The chemical problem at this site was that oily and charged side chains lay side by side on a mostly helical surface. Burying leucines and phenylalanines is generally favourable, but covering the glutamates among them costs energy unless something replaces their water. The target was a MarR family transcriptional regulator from Halanaerobiales, and the binder was a 77-residue minibinder.

Target sequence: MNLDERINIAERILTDFVEIIFEHVSEVDKDFSIEEHFLIELIGQRESATMSELASFFSTPPTTMTSIVNRLIEKGYLSRCRSEKDRRVVLISLSAKGEEYYRNHKQEYKGIFKKYLFNLSEEELKKTSQLLAKVKKALLNK

Starting binder: SRRSRLLKSIFYYALMVIRVDGDYELGLKLLRFVLENADDDDDDDRELKSKVREVIREVMEKTGNSKVRRLARRILS

In silico complex, binder last:
Amino acid sequence: MNLDERINIAERILTDFVEIIFEHVSEVDKDFSIEEHFLIELIGQRESATMSELASFFSTPPTTMTSIVNRLIEKGYLSRCRSEKDRRVVLISLSAKGEEYYRNHKQEYKGIFKKYLFNLSEEELKKTSQLLAKVKKALLNK
Amino acid sequence: SRRSRLLKSIFYYALMVIRVDGDYELGLKLLRFVLENADDDDDDDRELKSKVREVIREVMEKTGNSKVRRLARRILS
Repeated sequence: MNLDERINIAERILTDFVEIIFEHVSEVDKDFSIEEHFLIELIGQRESATMSELASFFSTPPTTMTSIVNRLIEKGYLSRCRSEKDRRVVLISLSAKGEEYYRNHKQEYKGIFKKYLFNLSEEELKKTSQLLAKVKKALLNK
Repeated sequence: SRRSRLLKSIFYYALMVIRVDGDYELGLKLLRFVLENADDDDDDDRELKSKVREVIREVMEKTGNSKVRRLARRILS
């Protein structure tokens, strides 16, 4: 199998798998966009962050990041406070509700991508792609 | 589009993998996937590709691991 064929198979596996996850997430949890999920995950990992740090991490304009953060504060998942080190600095952190979400969903996407995509042989990638195509057809043909 | 939102989500996941978990090989492979599947005729996808290339370049320049640097260079070439 040449490199182009291997990339095409990997691309197909990833696409099919993400569509399966997207269908699952759409049926189970309507509370968050994917962007909001990763924002909660990052803040949970770092305990707190400034707006500037969040915008830089996600390569997102500060005004856009402010809107996303404000929406999560309104939903009760994030909170704002002044840094004890420098009270001019505003820190964003998880609320109690955000901590619960973080603990329950930690590693969800990492585990799925790593488990199914990382470390597969060429033969396993091909077989996995064929299997996922069959599962996708069964799930989406209703 | 749903595909463009999906590619952006993969980008965010790759940032977590690289910058939080330190798994540069997986992260770079995810970024390569985004580059290969972005639509050059879509403004949002073009912007996403620019962000992806910036992250890959940063990894290539700052990594002390020659295998990671070679992978990053290959993806950018």

All structures and binding outcomes here were computed with a model, not measured. Mutations always refer to the binder, and the starting sequence served as the first lead.

## Design 1: M16G+N37E

The model could not place the starting binder reliably, so neither M16 in helix 1 nor N37 in helix 2 had known contacts. Under M16G+N37E, interaction with the target was predicted to be disfavoured. The binding mode stayed undefined. Glycine may have loosened helix 1, but no contacts were available to explain the result.

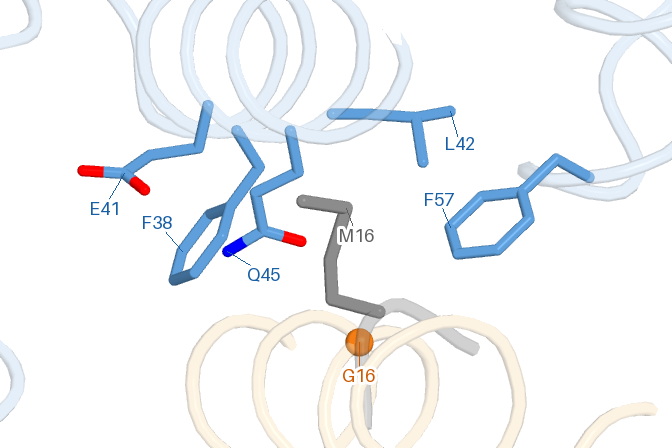
M16G near target F38, E41, L42 and F57, with the old side chain gray, the new one orange and target residues blue. In every panel, a dashed line is a polar contact in that particular model; the discussion ignores those that don't recur across predictions.

## Design 2: S9V+R19Y

S9 and R19, both in helix 1, likewise had no assignable partners. The predicted binding of S9V+R19Y underperformed the current lead. This variant also lacked a reliable placement, leaving the cause unclear.

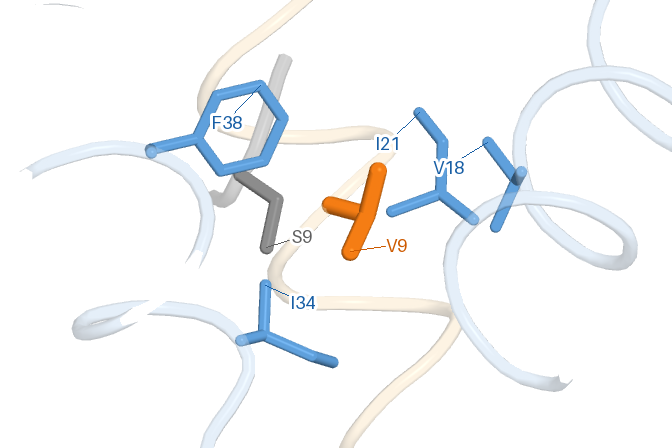
S9V near target V18, I21, I34 and F38.

## Design 3: S9F

S9F alone replaced that small, polar serine with an aromatic ring. This binder far outperformed the current lead in predicted binding and took its place. A defined complex emerged, with F9 nestled among target V18, I21, F22, V25, I34 and F38. The ring probably anchored helix 1 by filling a hydrophobic patch that serine could not.

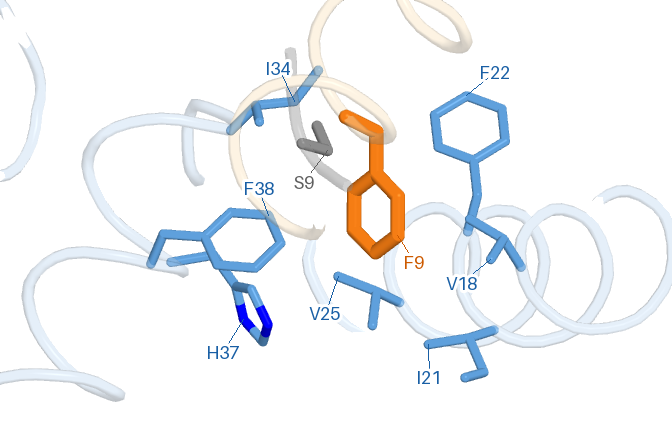
S9F among target V18, I21, F22, V25, I34 and F38.

## Design 4: K51R

K51, in helix 3, only grazed target loop residues S59 and T60. Under K51R, the modelled interaction was essentially unaffected, and the lead stood. Arginine hydrogen-bonded to target T60 and the backbone of F58 and S59, while binder F9 lost touch with target V25. Bonds at an exposed edge compete with water, which may explain the lack of gain.

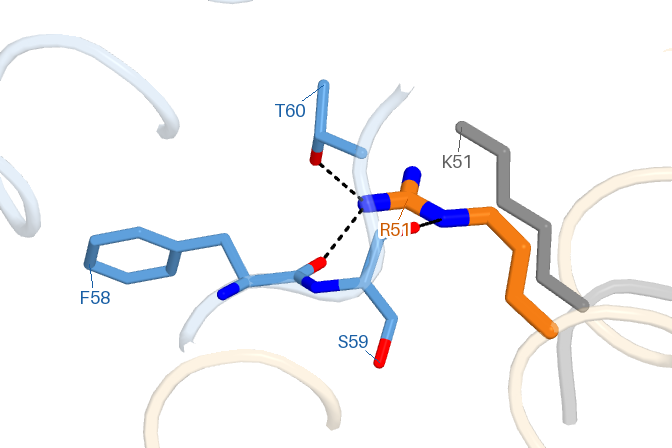
K51R beside target F58, S59 and T60.

## Design 5: M16V

In the current lead, M16 lay against target F38, E41, L42 and F57. The M16V variant's computed binding fell short of the lead's. Valine kept target F38 and F57 but missed E41 and L42, and binder F9 slipped off target V25. A short, branched side chain probably lacked the reach needed here.

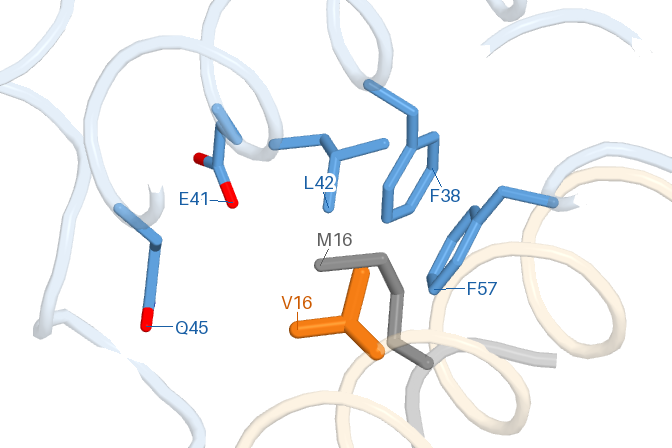
M16V facing target F38, E41, L42 and F57.

## Design 6: K29I

K29, in helix 2, had no persistent partner on the target. Carrying K29I, the binder was predicted to outperform the current lead, and the mutation was kept. Isoleucine rested on target L14 and E11, likely extending the buried surface along helix 2. Even a glutamate offers methylene groups for such packing.

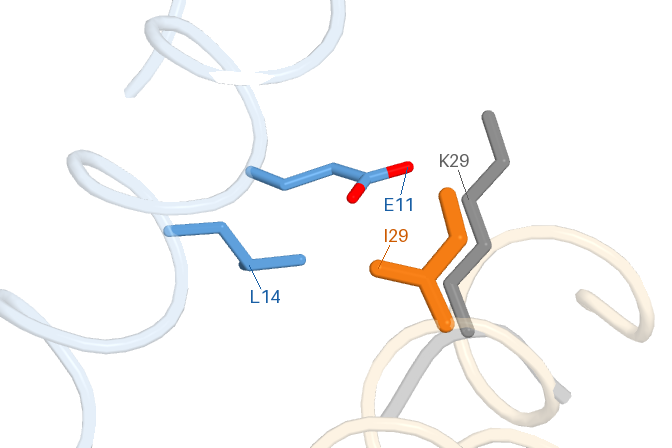
K29I beside target E11 and L14.

## Design 7: R5V+D21Y

In helix 1, R5 leaned on target F22, while D21 made no lasting contact. Under R5V+D21Y, binding was predicted to be disfavoured. V5 touched target F22 and I34, and Y21 hydrogen-bonded to target Q45, but the salt bridge from binder R2 to target E19 disappeared. Losing that bridge and an arginine near an acidic surface may have outweighed the gains, though neither mutation was tested alone.

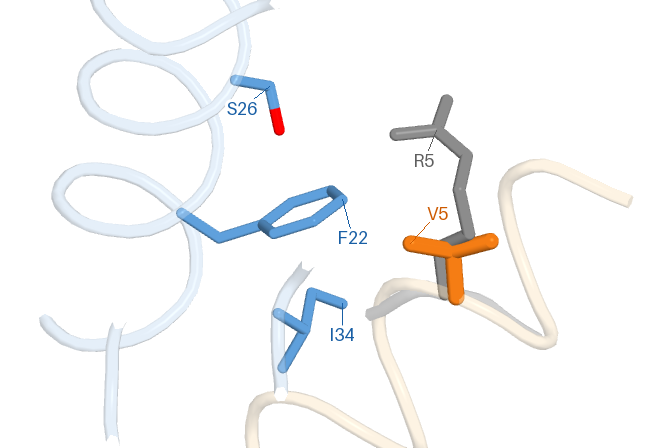
R5V near target F22, S26 and I34.

## Design 8: F9Y+V20L

F9 sat among target V18, I21, F22, I34 and F38, and V20, further along helix 1, touched target F57. The modelled binding of F9Y+V20L paralleled the current lead, which was retained. Tyrosine kept those partners except I21, leucine added target L42 and Q45, and the binder R2 salt bridge was again lost. Either both mutations were tolerated or their effects cancelled.

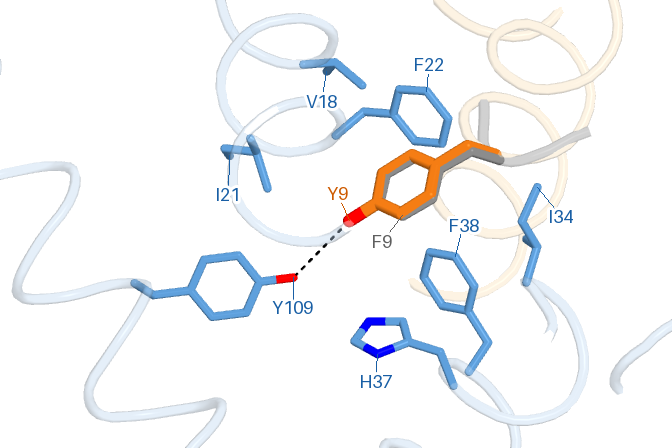
F9Y among target V18, I21, F22, I34 and F38.

## Design 9: R19Y+L30N

R19 lay against target F57 and hydrogen-bonded to its backbone, while L30 in helix 2 contacted target L14. With R19Y+L30N, the binder badly underperformed the current lead in predicted binding. The model could no longer settle on a complex. Tyrosine cannot mimic arginine's flexible reach to a backbone carbonyl, and asparagine is a poor partner for leucine, so either could have been responsible.

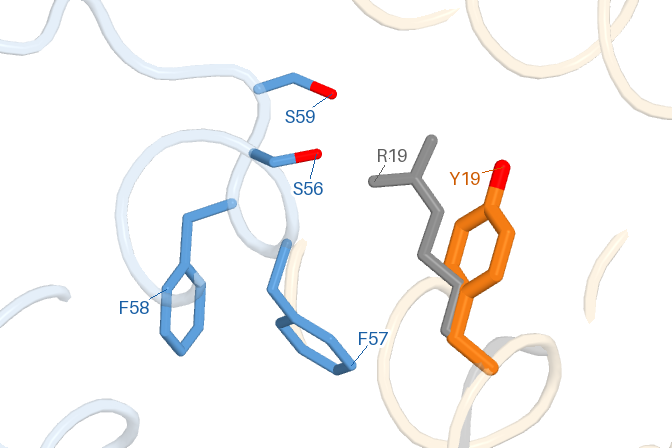
R19Y laid onto the earlier design's pose, beside target S56, F57, F58 and S59.

## Design 10: F9I+R19Q

F9I+R19Q changed both the ring in the target's V18/F22/F38 patch and the arginine on target F57. Interaction was predicted to be strongly disfavoured, and again no reliable placement was found. Isoleucine is hydrophobic but smaller and not flat, while glutamine is shorter than arginine and uncharged. Both ends of helix 1 may have lost their grip.

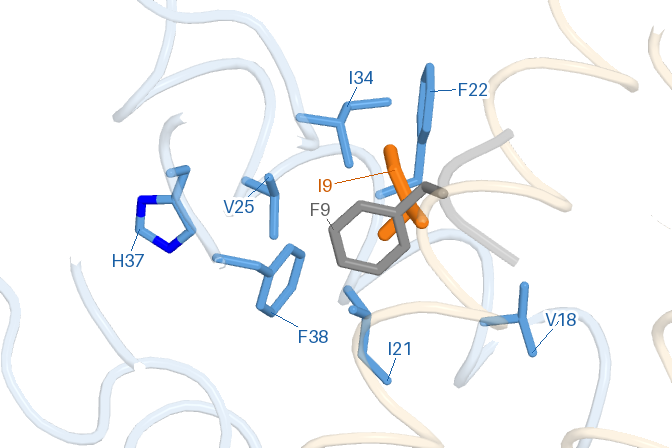
F9I among target V18, I21, F22, V25, I34 and F38.

## Design 11: R19L+K51M

R19L+K51M removed the arginine on target F57 and the lysine brushing target S59 and T60. This variant's computed binding fell far below the current lead's, with no well-defined complex. Leucine's side chain cannot donate a hydrogen bond. Since K51 contributed so little contact, R19 was the likelier cause, although it was never mutated alone.

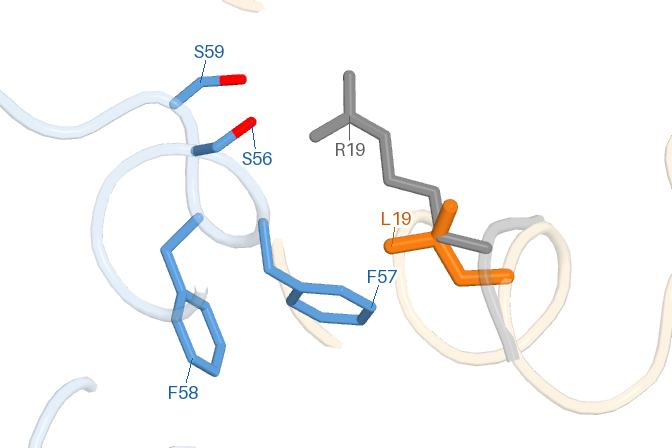
R19L laid onto the earlier design's pose, beside target S56, F57, F58 and S59.

## Design 12: Y13T+K67A

Y13, in helix 1, contacted target V18 and F38, whereas K67 in helix 4 had no regular partner. Carrying Y13T+K67A, the binder outperformed the current lead in the model and replaced it. T13 kept only target V18, and A67 met target L140 and K142. Binder R5 gained a hydrogen bond to target S26, D23 a salt bridge to target K136, and E25 a contact with target L140. Smaller side chains may have let the proteins settle closer, but the credit could not be divided.

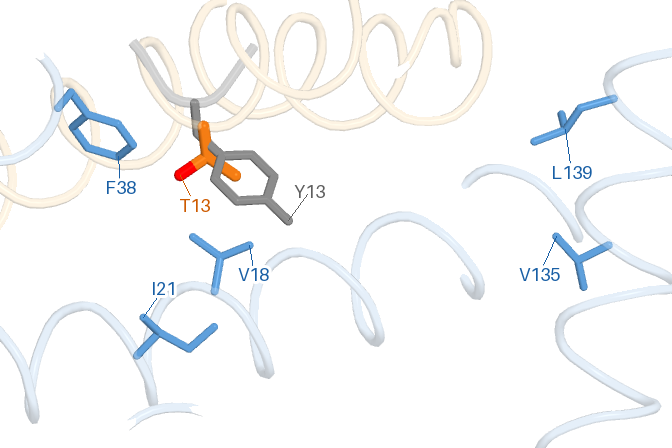
Y13T near target V18, I21, F38, V135 and L139.

## Design 13: V68I

V68, in helix 4, did not consistently touch the target. Under V68I, the predicted interaction was about unchanged, and the lead stayed. Isoleucine found no partner either, while binder D23, E25 and I29 lost contact with target K136, L140 and L139, respectively. Those contacts near the target's C-terminus therefore seemed dispensable.

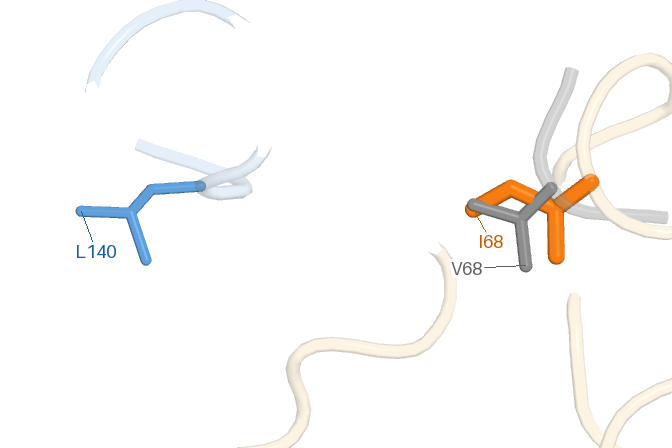
V68I near target L140.

## Design 14: R32Y

R32, in helix 2, rested on target I7, hydrogen-bonded to N8 and formed a salt bridge with E11. The R32Y variant was predicted to bind less well than the current lead. Tyrosine lay against target I7 and E11 but made neither polar link. Although the backbone of binder F33 gained a hydrogen bond to target E11, that apparently did not replace the charge pairing.

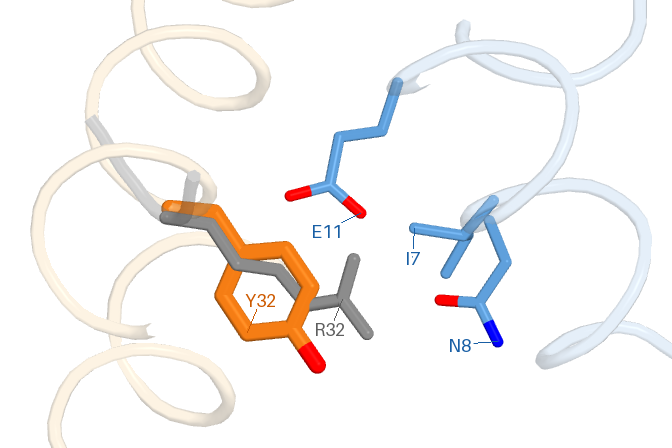
R32Y beside target I7, N8 and E11.

## Design 15: V20Q+F33H

V20 touched target F57, and F33 in helix 2 covered target E11 and T15. With V20Q+F33H, the binder outperformed the current lead in predicted binding, and both mutations were carried forward. Q20 hydrogen-bonded to target Q45 and R46, and H33 to target E11, each keeping the earlier packing. Both plausibly suited the site's polar rim, though their separate contributions were unknown.

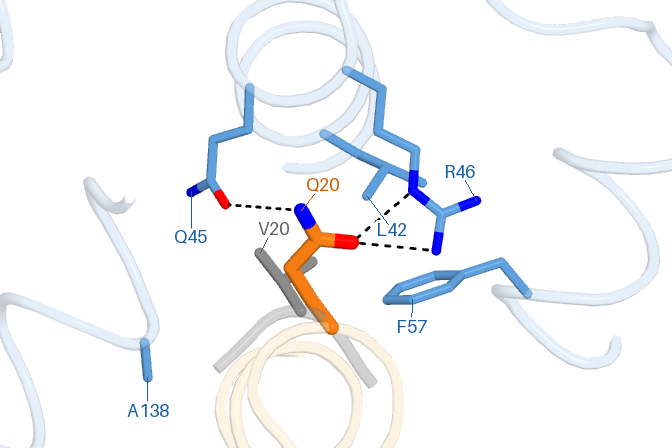
V20Q near target L42, Q45, R46 and F57.

## Design 16: R32K

In the new lead, R32 still bonded to target N8 and E11. Under R32K, the computed interaction was essentially unaffected, so arginine stayed. Lysine preserved both the hydrogen bond and the salt bridge and also touched target I7. Taken with R32Y, this suggested that positive charge mattered more than arginine's particular shape.

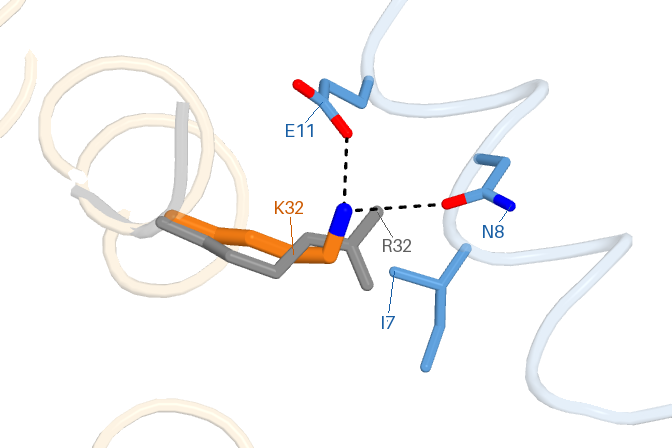
R32K beside target I7, N8 and E11.

## Design 17: M16F+R32K

M16 spanned target F38, E41, L42 and F57, while R32 held target N8 and E11. The predicted binding of M16F+R32K paralleled the current lead, and neither mutation was kept. F16 added target Q45 and F58, and K32 retained the salt bridge and touched I7 but lacked the N8 bond. Since R32K alone was neutral, phenylalanine seemed to fit without improving on methionine.

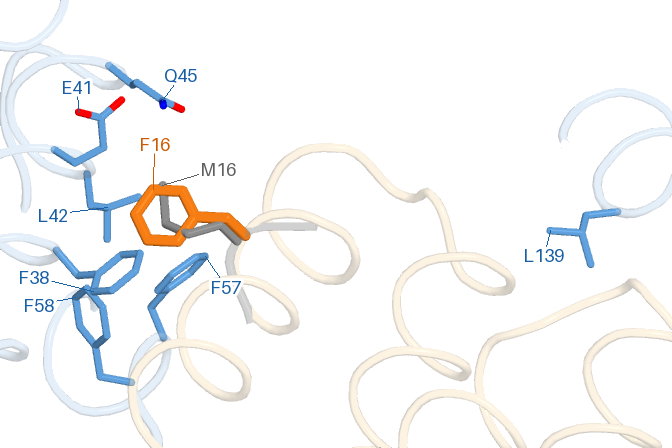
M16F among target F38, E41, L42, Q45, F57 and F58.

## Design 18: Y12R+L71V

Y12, in helix 1, nestled against target I34, E35, F38 and F58, while L71 in helix 4 only skimmed target I7. Carrying Y12R+L71V, the binder was predicted to fall far behind the current lead. R12 paired with target E35 and kept F38 but lost I34 and F58, and V71 had no stable contact. Binder Q20 gained packing on target R46, but binder K8 lost both target I34 and its own bridge to E35. Arginine probably sacrificed aromatic packing merely to take over an existing charge pair, though L71V may also have disturbed the fold.

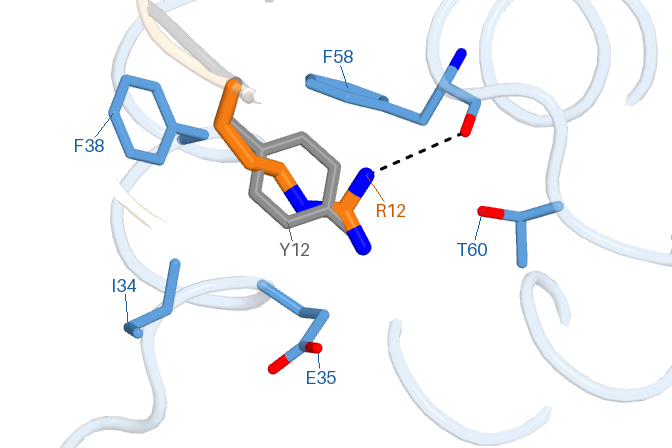
Y12R near target I34, E35, F38 and F58.

## What the predictions favoured

The best overall was design 15, carrying S9F+Y13T+V20Q+K29I+F33H+K67A. It had a confidently modelled interface and far better predicted binding than the start.

Final binder: SRRSRLLKFIFYTALMVIRQDGDYELGLILLRHVLENADDDDDDDRELKSKVREVIREVMEKTGNSAVRRLARRILS

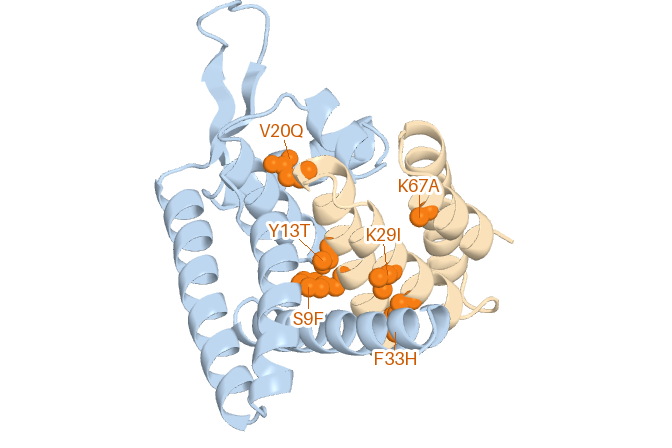
The final complex, with the target pale blue, the binder pale orange and side chains that differ from the start as orange spheres.

The predictions favoured a hydrophobic face on binder helix 1, built around an aromatic ring at position 9 in the target's V18/I21/F22/V25/I34/F38 patch. Binder Y12 and L15 extended that face toward target F58, and position 16 suited a large hydrophobe, methionine or phenylalanine, reaching target F38, L42 and F57. On helix 2, isoleucine at 29 joined L26 against target L14.

Around that core, the model favoured polar partners: a positive charge at binder position 32 for target E11 and, on evidence from paired mutations, arginine at 19 for the backbone around target F57. Binder R2 and K8 paired with target E23 and E35 in the final complex. Q20 with H33, and T13 with A67, were supported only as pairs.

The changes to avoid, by these predictions, were shortening position 16, removing the charge at 32 and, less certainly, replacing R19 or giving up the rings at 9 and 12. Extra contacts at the loop edge or at already well-packed positions did not by themselves improve predicted binding.